The target is a protein containing a PH domain, a small fold best known for binding phosphoinositide lipids in membranes. The sequence used may be one domain of a longer protein. Residues are numbered sequentially along each chain shown, for the target and for the antibody.

Target: MKEVKPKWILVELKRFDQIMLQISMYDPILGEYEIAGTIRVDESDMESRGAWQKAIEAMNQEHSQQTSSRR

The site combines a helical face, including S48, A51, W52, A55, A58, M59 and E62, with neighbouring strands that contribute W8, M25, I39 and R40. It therefore offers a greasy, aromatic centre with charged and polar groups around it.

The binder is an antibody Fv, made of a heavy and a light variable domain. Each domain contacts the target mainly through its three CDR loops.

Starting design: VH: QVQLKESGPGLVAPSQSLSITCTVSGLSISGEFWNWVRQPPGKGLEWLGMILPGDVTFYNSTLKSRLSISKDNSKSQIFLKMNSLQTIDDARYYCVRLDILSRWLDYWGQGTLVTVSA VL: QAVVTQESALTTSPGETVTLTCRSSTGAVTTSNAANWVQEKPDHLFTGLIGATSNRVPGVPARFSGSLIGDKAALTITGAQTEDEAIYFCALFYSSQWVFGGGTKLTVL

Predicted complex (target, then binder):
Amino acid sequence: MKEVKPKWILVELKRFDQIMLQISMYDPILGEYEIAGTIRVDESDMESRGAWQKAIEAMNQEHSQQTSSRR
Amino acid sequence: QVQLKESGPGLVAPSQSLSITCTVSGLSISGEFWNWVRQPPGKGLEWLGMILPGDVTFYNSTLKSRLSISKDNSKSQIFLKMNSLQTIDDARYYCVRLDILSRWLDYWGQGTLVTVSA
Amino acid sequence: QAVVTQESALTTSPGETVTLTCRSSTGAVTTSNAANWVQEKPDHLFTGLIGATSNRVPGVPARFSGSLIGDKAALTITGAQTEDEAIYFCALFYSSQWVFGGGTKLTVL
Repeated sequence: MKEVKPKWILVELKRFDQIMLQISMYDPILGEYEIAGTIRVDESDMESRGAWQKAIEAMNQEHSQQTSSRR
Repeated sequence: QVQLKESGPGLVAPSQSLSITCTVSGLSISGEFWNWVRQPPGKGLEWLGMILPGDVTFYNSTLKSRLSISKDNSKSQIFLKMNSLQTIDDARYYCVRLDILSRWLDYWGQGTLVTVSA
Repeated sequence: QAVVTQESALTTSPGETVTLTCRSSTGAVTTSNAANWVQEKPDHLFTGLIGATSNRVPGVPARFSGSLIGDKAALTITGAQTEDEAIYFCALFYSSQWVFGGGTKLTVL
């Protein structure tokens, strides 16, 4: 089965009382994800963590729609 | 050629609300990060907030209760609403694009001047 | 609340190298702060120069470079030009918020 890789991923990495939100973009030429940025948030800041996850999902939906339009 | 243009009311009475529209040409707004920044007369820059794809918003924590950022992708417009204005809110207000890949605040509008006066 | 501090004013001459700095009240500036440098010219003309510490915005002259020096972010202008006379702001990213410095007025005589 061919699985479509999302263009954007968000990975949470815990470090002490902080969470690092690592945003990565898929590079189809290298076949790998490359880090696009990191965001430090307090471990207790569930609102920001959820907001970034929602943003990443929306970015992937935007990319999928553009790709489908072009074929 | 990407262009950003802010349009606002100019003069606002104290305690009233401010609404500013940023109109973007040359770039689709839906996939980009859009920021609002202000500069009070003779002072530096203050970041107000941003709107991301999916209408996800983040605000300056000291102003969060008074701010609302939204957008209309089909009209290529980003909106700032600020409630309960006082003279401390006198400033030139700018919309600014953040490129997520390079993390730069690269395209700036010309700004629109807002004066709070009785 | 984080405070970002810049030199209030610096003077240089055409052809000289000048470095502007950007300090964080929370500690050493790192790449996670995604330091940005923005130029303000009359009348209220703002242009992004550098993002993510060292990434030059396309079209910005190569004489502008960004780096981390010690605990601070830095903008270096190698071979300053008279048109570089401007106010330079840095911005640092903290937990989903941007904080701007007070700006450095660069005079080129």

In the starting model, heavy F33, M50, L52 and F58 gathered around target W52, while heavy I100 and L101 lay against W8. At the edges, heavy S30 hydrogen-bonded to E62 and heavy K64 formed a salt bridge with E47. The light chain added F93 against I39 and W52, with S32, S95 and S96 making hydrogen bonds. These structures, and the verdicts on every swap below, are a prediction model's computed opinion; nothing was measured in a laboratory.

The starting design was the first reference. Each swap was judged against the reference of the moment, which changed only when a trial displaced it.

## Trial 1: heavy F58I

This swap put isoleucine in place of phenylalanine in the second heavy CDR, and predicted affinity decreased sharply. F58 had rested on target S48, A51 and W52. The model could not place I58 with confidence, so its contacts are unknown. Isoleucine is nonpolar but has no aromatic ring, which probably made it a poorer partner for W52. The reference kept F58.

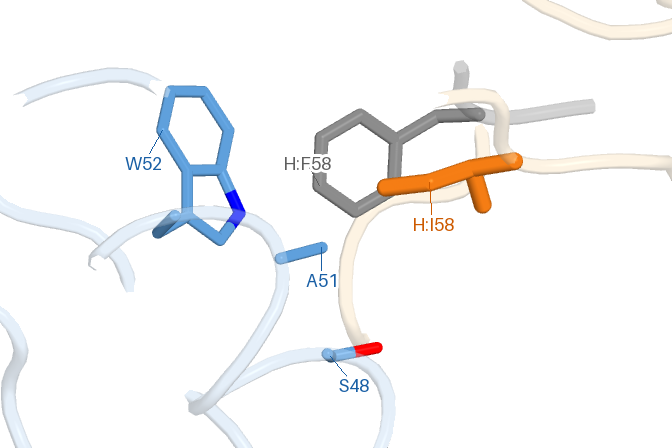
Heavy F58I beside target S48, A51 and W52, with the old side chain in gray, the new one in orange and the target's residues in blue. The close-ups each come from a single predicted structure, whose polar contacts are dashed; a bond that most other predictions lack is treated as absent in the text.

## Trial 2: heavy I100F, heavy L101R, light A34Y

Three swaps were made together, two in the third heavy CDR and one in the first light CDR. Predicted affinity increased, and all three became part of the reference. Heavy I100 had touched only W8, whereas F100 reached W8, I23 and M59. Heavy L101 had packed against W8 and M25; R101 kept only M25. Light A34 had no steady partner, but the side chain of Y34 hydrogen-bonded to the backbone of target T38. The larger aromatic surface of F100 and the new polar contact of Y34 may both have helped, but the trial cannot divide the credit.

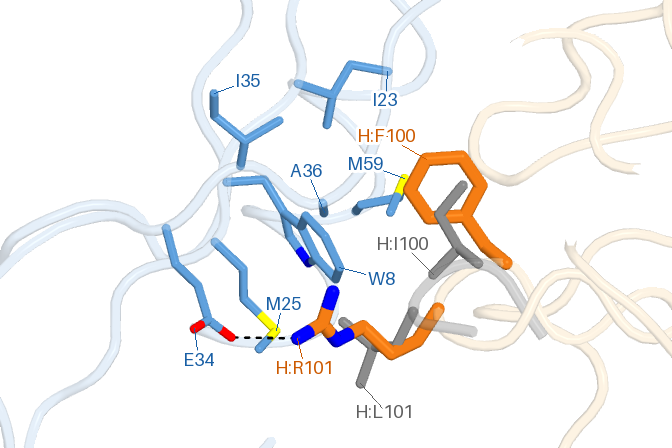
Heavy I100F and L101R near target W8, I23, M25 and M59.

## Trial 3: heavy G31Y

Here tyrosine replaced glycine in the first heavy CDR, and the swap was predicted to impair binding severely. G31 had made only slight contact with target E62, and Y31 found no steady partner at all. Nearby, heavy S30 gave up its hydrogen bond to E62. Farther off, heavy F58 no longer packed on S48, and light S96 lost its hydrogen bond to W52, although the backbone of light S95 gained one there. A bulky side chain probably fitted poorly where glycine had sat. G31 stayed in the reference.

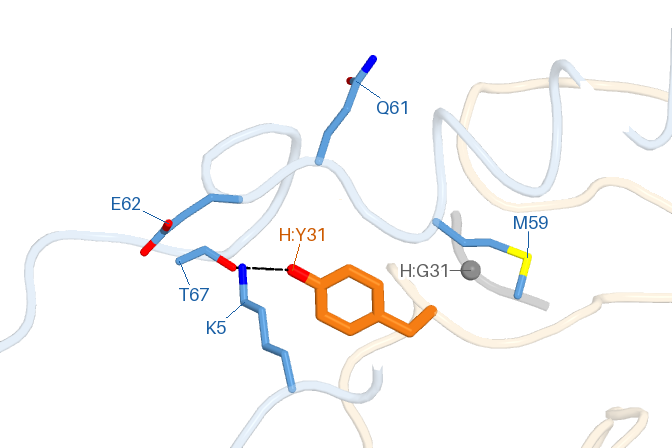
Heavy G31Y near target M59 and E62.

## Trial 4: heavy F58S, heavy R101K, light S96E

This trial combined a swap in the second heavy CDR, one in the third heavy CDR and one in the third light CDR. The modelled interaction became far weaker. In the reference, F58 covered S48, A51 and W52, R101 lay against M25, and S96 both hydrogen-bonded to and packed on W52. None of the three replacements could be placed confidently. Serine is small and polar, so losing the F58 ring is a plausible contributor, but the effects of the three swaps cannot be separated. None was carried forward.

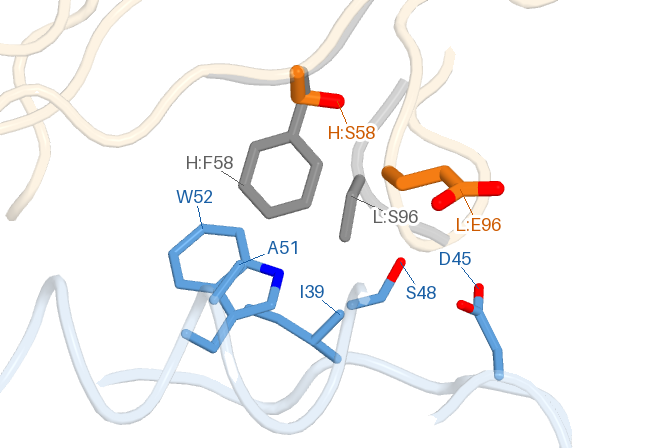
Heavy F58S and light S96E, laid onto the earlier design's pose, near target S48, A51 and W52.

## Trial 5: heavy F33Y

Tyrosine replaced phenylalanine in the first heavy CDR, and predicted affinity fell steeply. F33 had packed against target W52 and M59; the position of Y33 was too uncertain to read. Since tyrosine keeps the aromatic ring and adds a hydroxyl, the likely problem was a polar group introduced into a greasy contact. The reference retained F33.

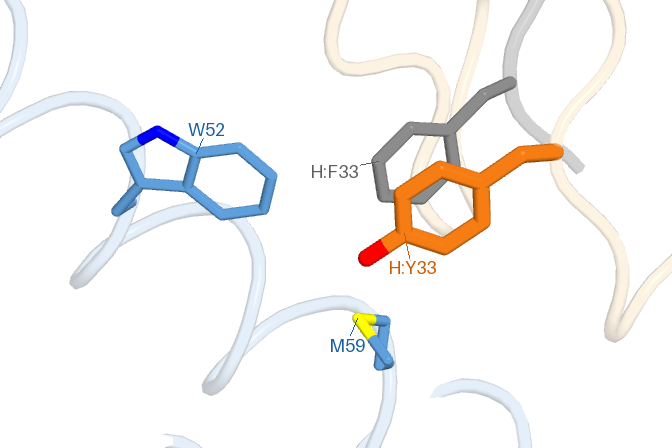
Heavy F33Y beside target W52 and M59.

## Trial 6: heavy V56I, heavy R101Y, light S96T

Of these three swaps, one lay in the second heavy CDR, one in the third heavy CDR and one in the third light CDR. Together they were predicted to impair binding badly. Heavy V56 had touched A51, K54 and A55, while I56 shifted to A55 and A58. Heavy Y101 kept M25 and added A36. Light S96 gave up W52, and T96 packed on S48 instead. The backbones of heavy G54 and light S95 gained hydrogen bonds, to E62 and W52 respectively. Against that, heavy S30 lost its bond to E62, L52 its contact with A55, and F58 its contact with S48. The contacts do not show which swap did the damage, and the reference was unchanged.

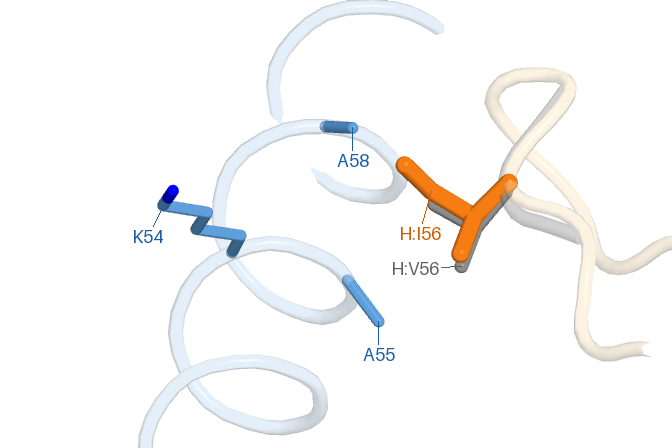
Heavy V56I near target K54, A55 and A58, with the old binder laid onto the new pose.

## Trial 7: heavy L52G, heavy R101F, light Y34A

These swaps altered the second and third heavy CDRs and returned light position 34 to its starting alanine. The combination was predicted to bind far more weakly. Heavy L52 had packed on W52 and A55, and G52 held neither. Light A34 lost the hydrogen bond Y34 had made to the backbone of T38. Heavy F101 did gain contacts with W8, A36 and M59, but F100 moved from W8 to W52, F33 left M59, and light S96 stopped packing on W52. Elsewhere, heavy R103 bonded to the backbone of T38 and light S32 touched R40. Removing two side chains that made contacts may explain part of the fall, though no single swap can be blamed. All three were dropped.

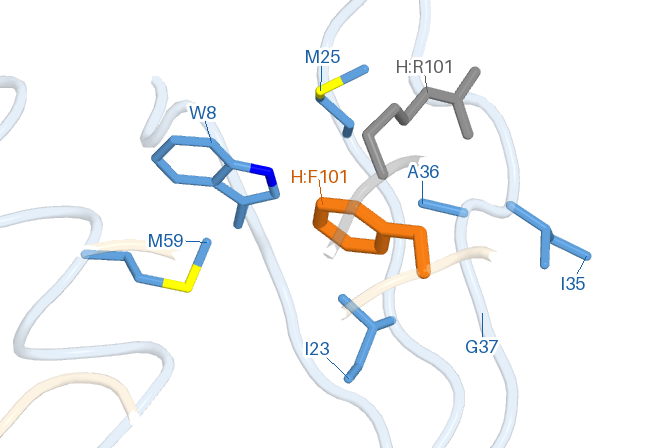
Heavy R101F near target W8, M25, A36 and M59.

## Trial 8: heavy F58H

Histidine took the place of F58, and predicted affinity again dropped by a large margin. The phenylalanine's contacts with S48, A51 and W52 gave way to a side chain the model could not position reliably. Histidine has an aromatic ring but is much more polar, which probably suits this greasy patch less well. F58 remained.

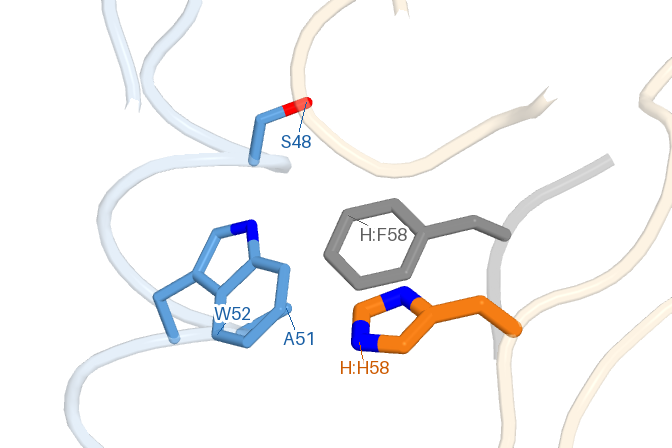
Heavy F58H beside target S48, A51 and W52.

## Trial 9: heavy F100L

Leucine replaced phenylalanine in the third heavy CDR, and the modelled interaction weakened greatly. F100 had packed on W8, I23 and M59, but L100 had no dependable placement. Leucine is greasy yet smaller and not aromatic, so it probably covered this surface less well. The reference kept F100.

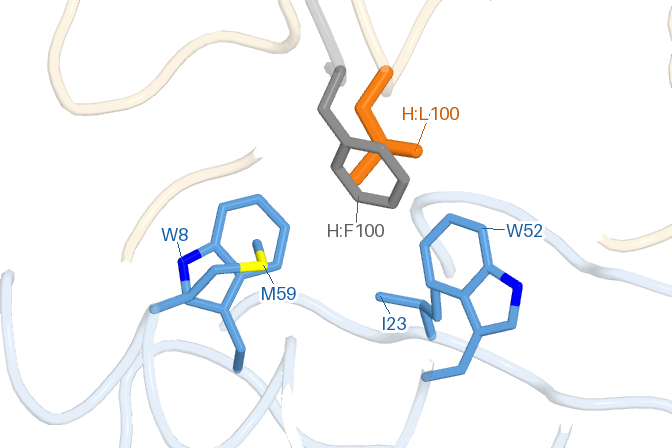
Heavy F100L near target W8, I23 and M59.

## Trial 10: light S95K

Lysine replaced serine in the third light CDR, and this single swap was predicted to improve binding. S95 had hydrogen-bonded to the backbone of target R40; K95 instead formed a salt bridge with D42. Light F93 also gained packing on W52, while S96 lost its own. Pairing a positive side chain with a negative one is the likeliest benefit. K95 joined the reference.

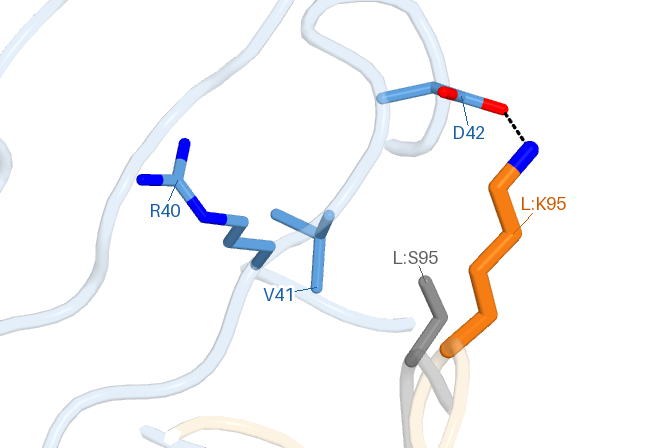
Light S95K near target R40 and D42.

## Trial 11: light S96N

Asparagine replaced serine next door in the same loop, and predicted affinity was essentially unchanged. S96 had hydrogen-bonded to W52, and N96 bonded to both W52 and S48. At the same time, heavy F58 lost its contact with S48 and light F93 its packing on W52, which may have offset the extra bond. The reference kept S96.

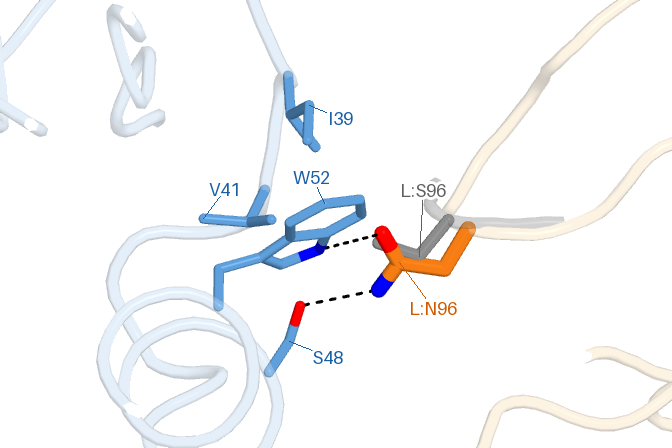
Light S96N near target S48 and W52.

## Trial 12: light F93W

Tryptophan replaced phenylalanine in the third light CDR, and predicted affinity decreased. F93 had packed against both I39 and W52, whereas W93 held only W52. The larger ring system was probably harder to accommodate here. F93 was retained.

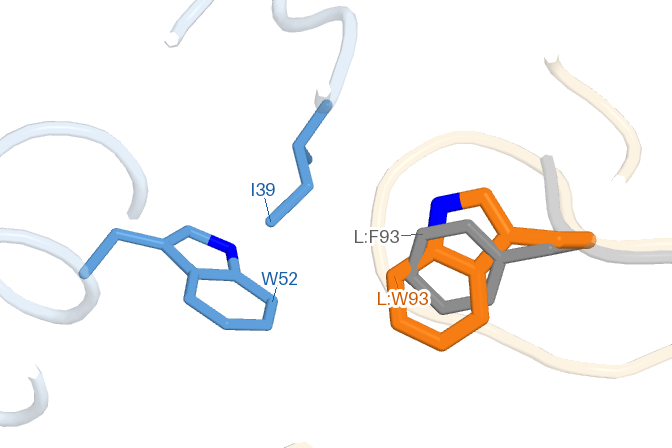
Light F93W beside target I39 and W52.

## Trial 13: light S32D

Aspartate replaced serine in the first light CDR, and the modelled interaction grew stronger. In the reference, S32 had only brushed T38 and R40. D32 packed on R40 and formed a salt bridge with it. The opposite charges offer a simple explanation, and D32 entered the reference.

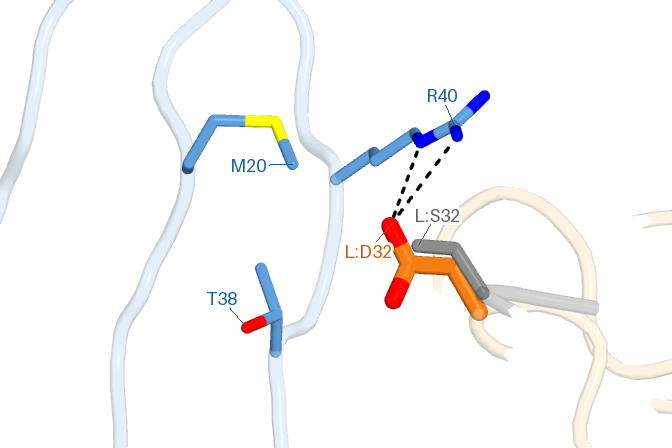
Light S32D near target T38 and R40.

## Trial 14: heavy G54L

Leucine replaced glycine in the second heavy CDR, and the change was predicted to impair binding severely. G54 had lightly touched K54 and A58 of the target, and L54 packed properly on A58. That gain came as heavy L52 lost A55, P53 lost M59 and F58 lost S48. The added bulk probably disturbed its neighbours. G54 stayed.

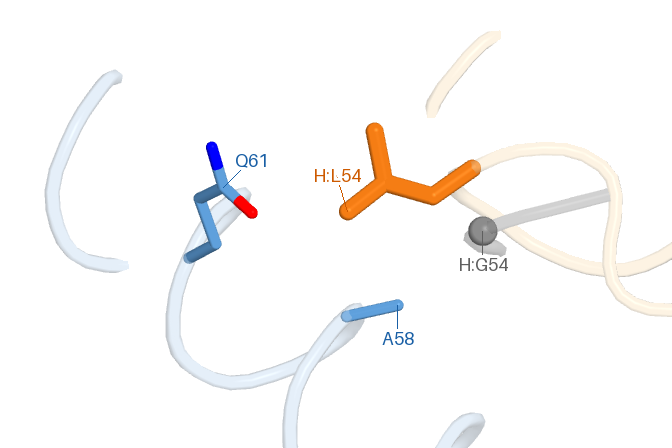
Heavy G54L near target A58 and Q61.

## Trial 15: heavy F58G

Glycine replaced F58, and predicted affinity collapsed once more. With no side chain, G58 had no steady contact in place of S48, A51 and W52. Heavy M50 and light F93 also stopped packing on W52. The loss of the aromatic ring is the most direct explanation. The reference kept F58.

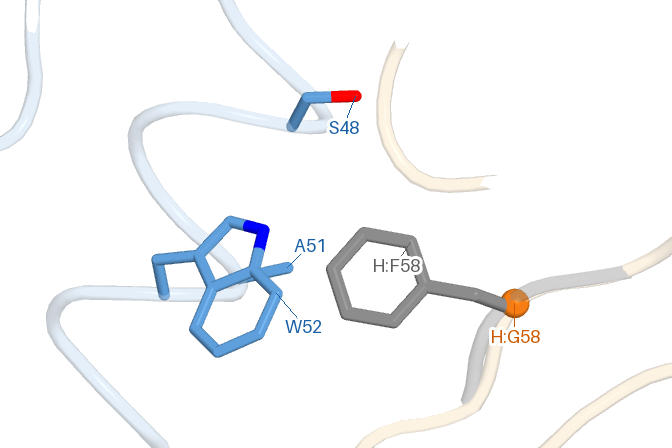
Heavy F58G beside target S48, A51 and W52.

## Trial 16: heavy L52P

Proline replaced leucine in the second heavy CDR, with almost no change in predicted affinity. L52 had packed on W52 and A55, and P52 kept only A55. Heavy F100 gained contact with W52, while V56 lost A55 and F58 lost S48. The new F100 contact may have compensated for the losses. The reference was left as it stood, with L52.

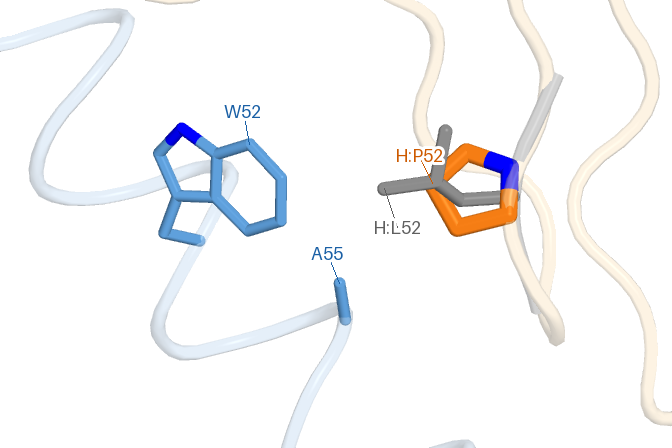
Heavy L52P near target W52 and A55.

## The final design

The best design overall was the reference set in trial 13. It carries heavy I100F and L101R with light A34Y, S95K and S32D, and its predicted affinity is far higher than that of the starting design.

Final design: VH: QVQLKESGPGLVAPSQSLSITCTVSGLSISGEFWNWVRQPPGKGLEWLGMILPGDVTFYNSTLKSRLSISKDNSKSQIFLKMNSLQTIDDARYYCVRLDFRSRWLDYWGQGTLVTVSA VL: QAVVTQESALTTSPGETVTLTCRSSTGAVTTDNYANWVQEKPDHLFTGLIGATSNRVPGVPARFSGSLIGDKAALTITGAQTEDEAIYFCALFYKSQWVFGGGTKLTVL

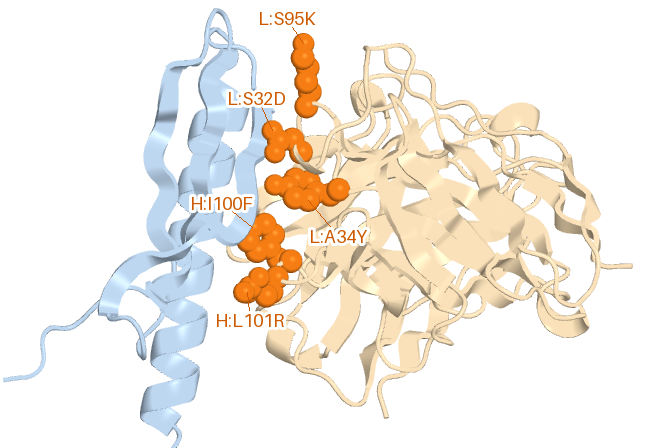
The whole final complex, with the target in pale blue, the binder in pale orange and the side chains that differ from the start as orange spheres.

## What this target wants from a binder

The predictions favor a greasy, aromatic heavy-chain centre around target W52, W8 and M59. Heavy position 58 is the clearest case: isoleucine, histidine and glycine each failed alone, so phenylalanine, both aromatic and nonpolar, is the side chain to keep. Heavy 33 also favors phenylalanine over tyrosine. At heavy 100, phenylalanine was much preferred to leucine, although its first gain over isoleucine came alongside other swaps.

On the light chain, the predictions favor charges matched to the target's rim: aspartate at 32 facing R40, and lysine at 95 facing D42. Phenylalanine suits position 93 better than tryptophan. Tyrosine at 34 looks useful for its bond to T38, but it was never tested alone.

Some positions are more tolerant or remain unsettled. Heavy 52 accepted proline, and light 96 accepted asparagine. Arginine at heavy 101 was only ever changed in combination, so its value is uncertain, as is the effect of isoleucine at heavy 56.

The predictions advise against bulk at heavy G31 and G54, and against polar or undersized replacements for the central phenylalanines. They also caution that a new contact is no guarantee of a better design, because L54 gained one while its neighbours lost theirs.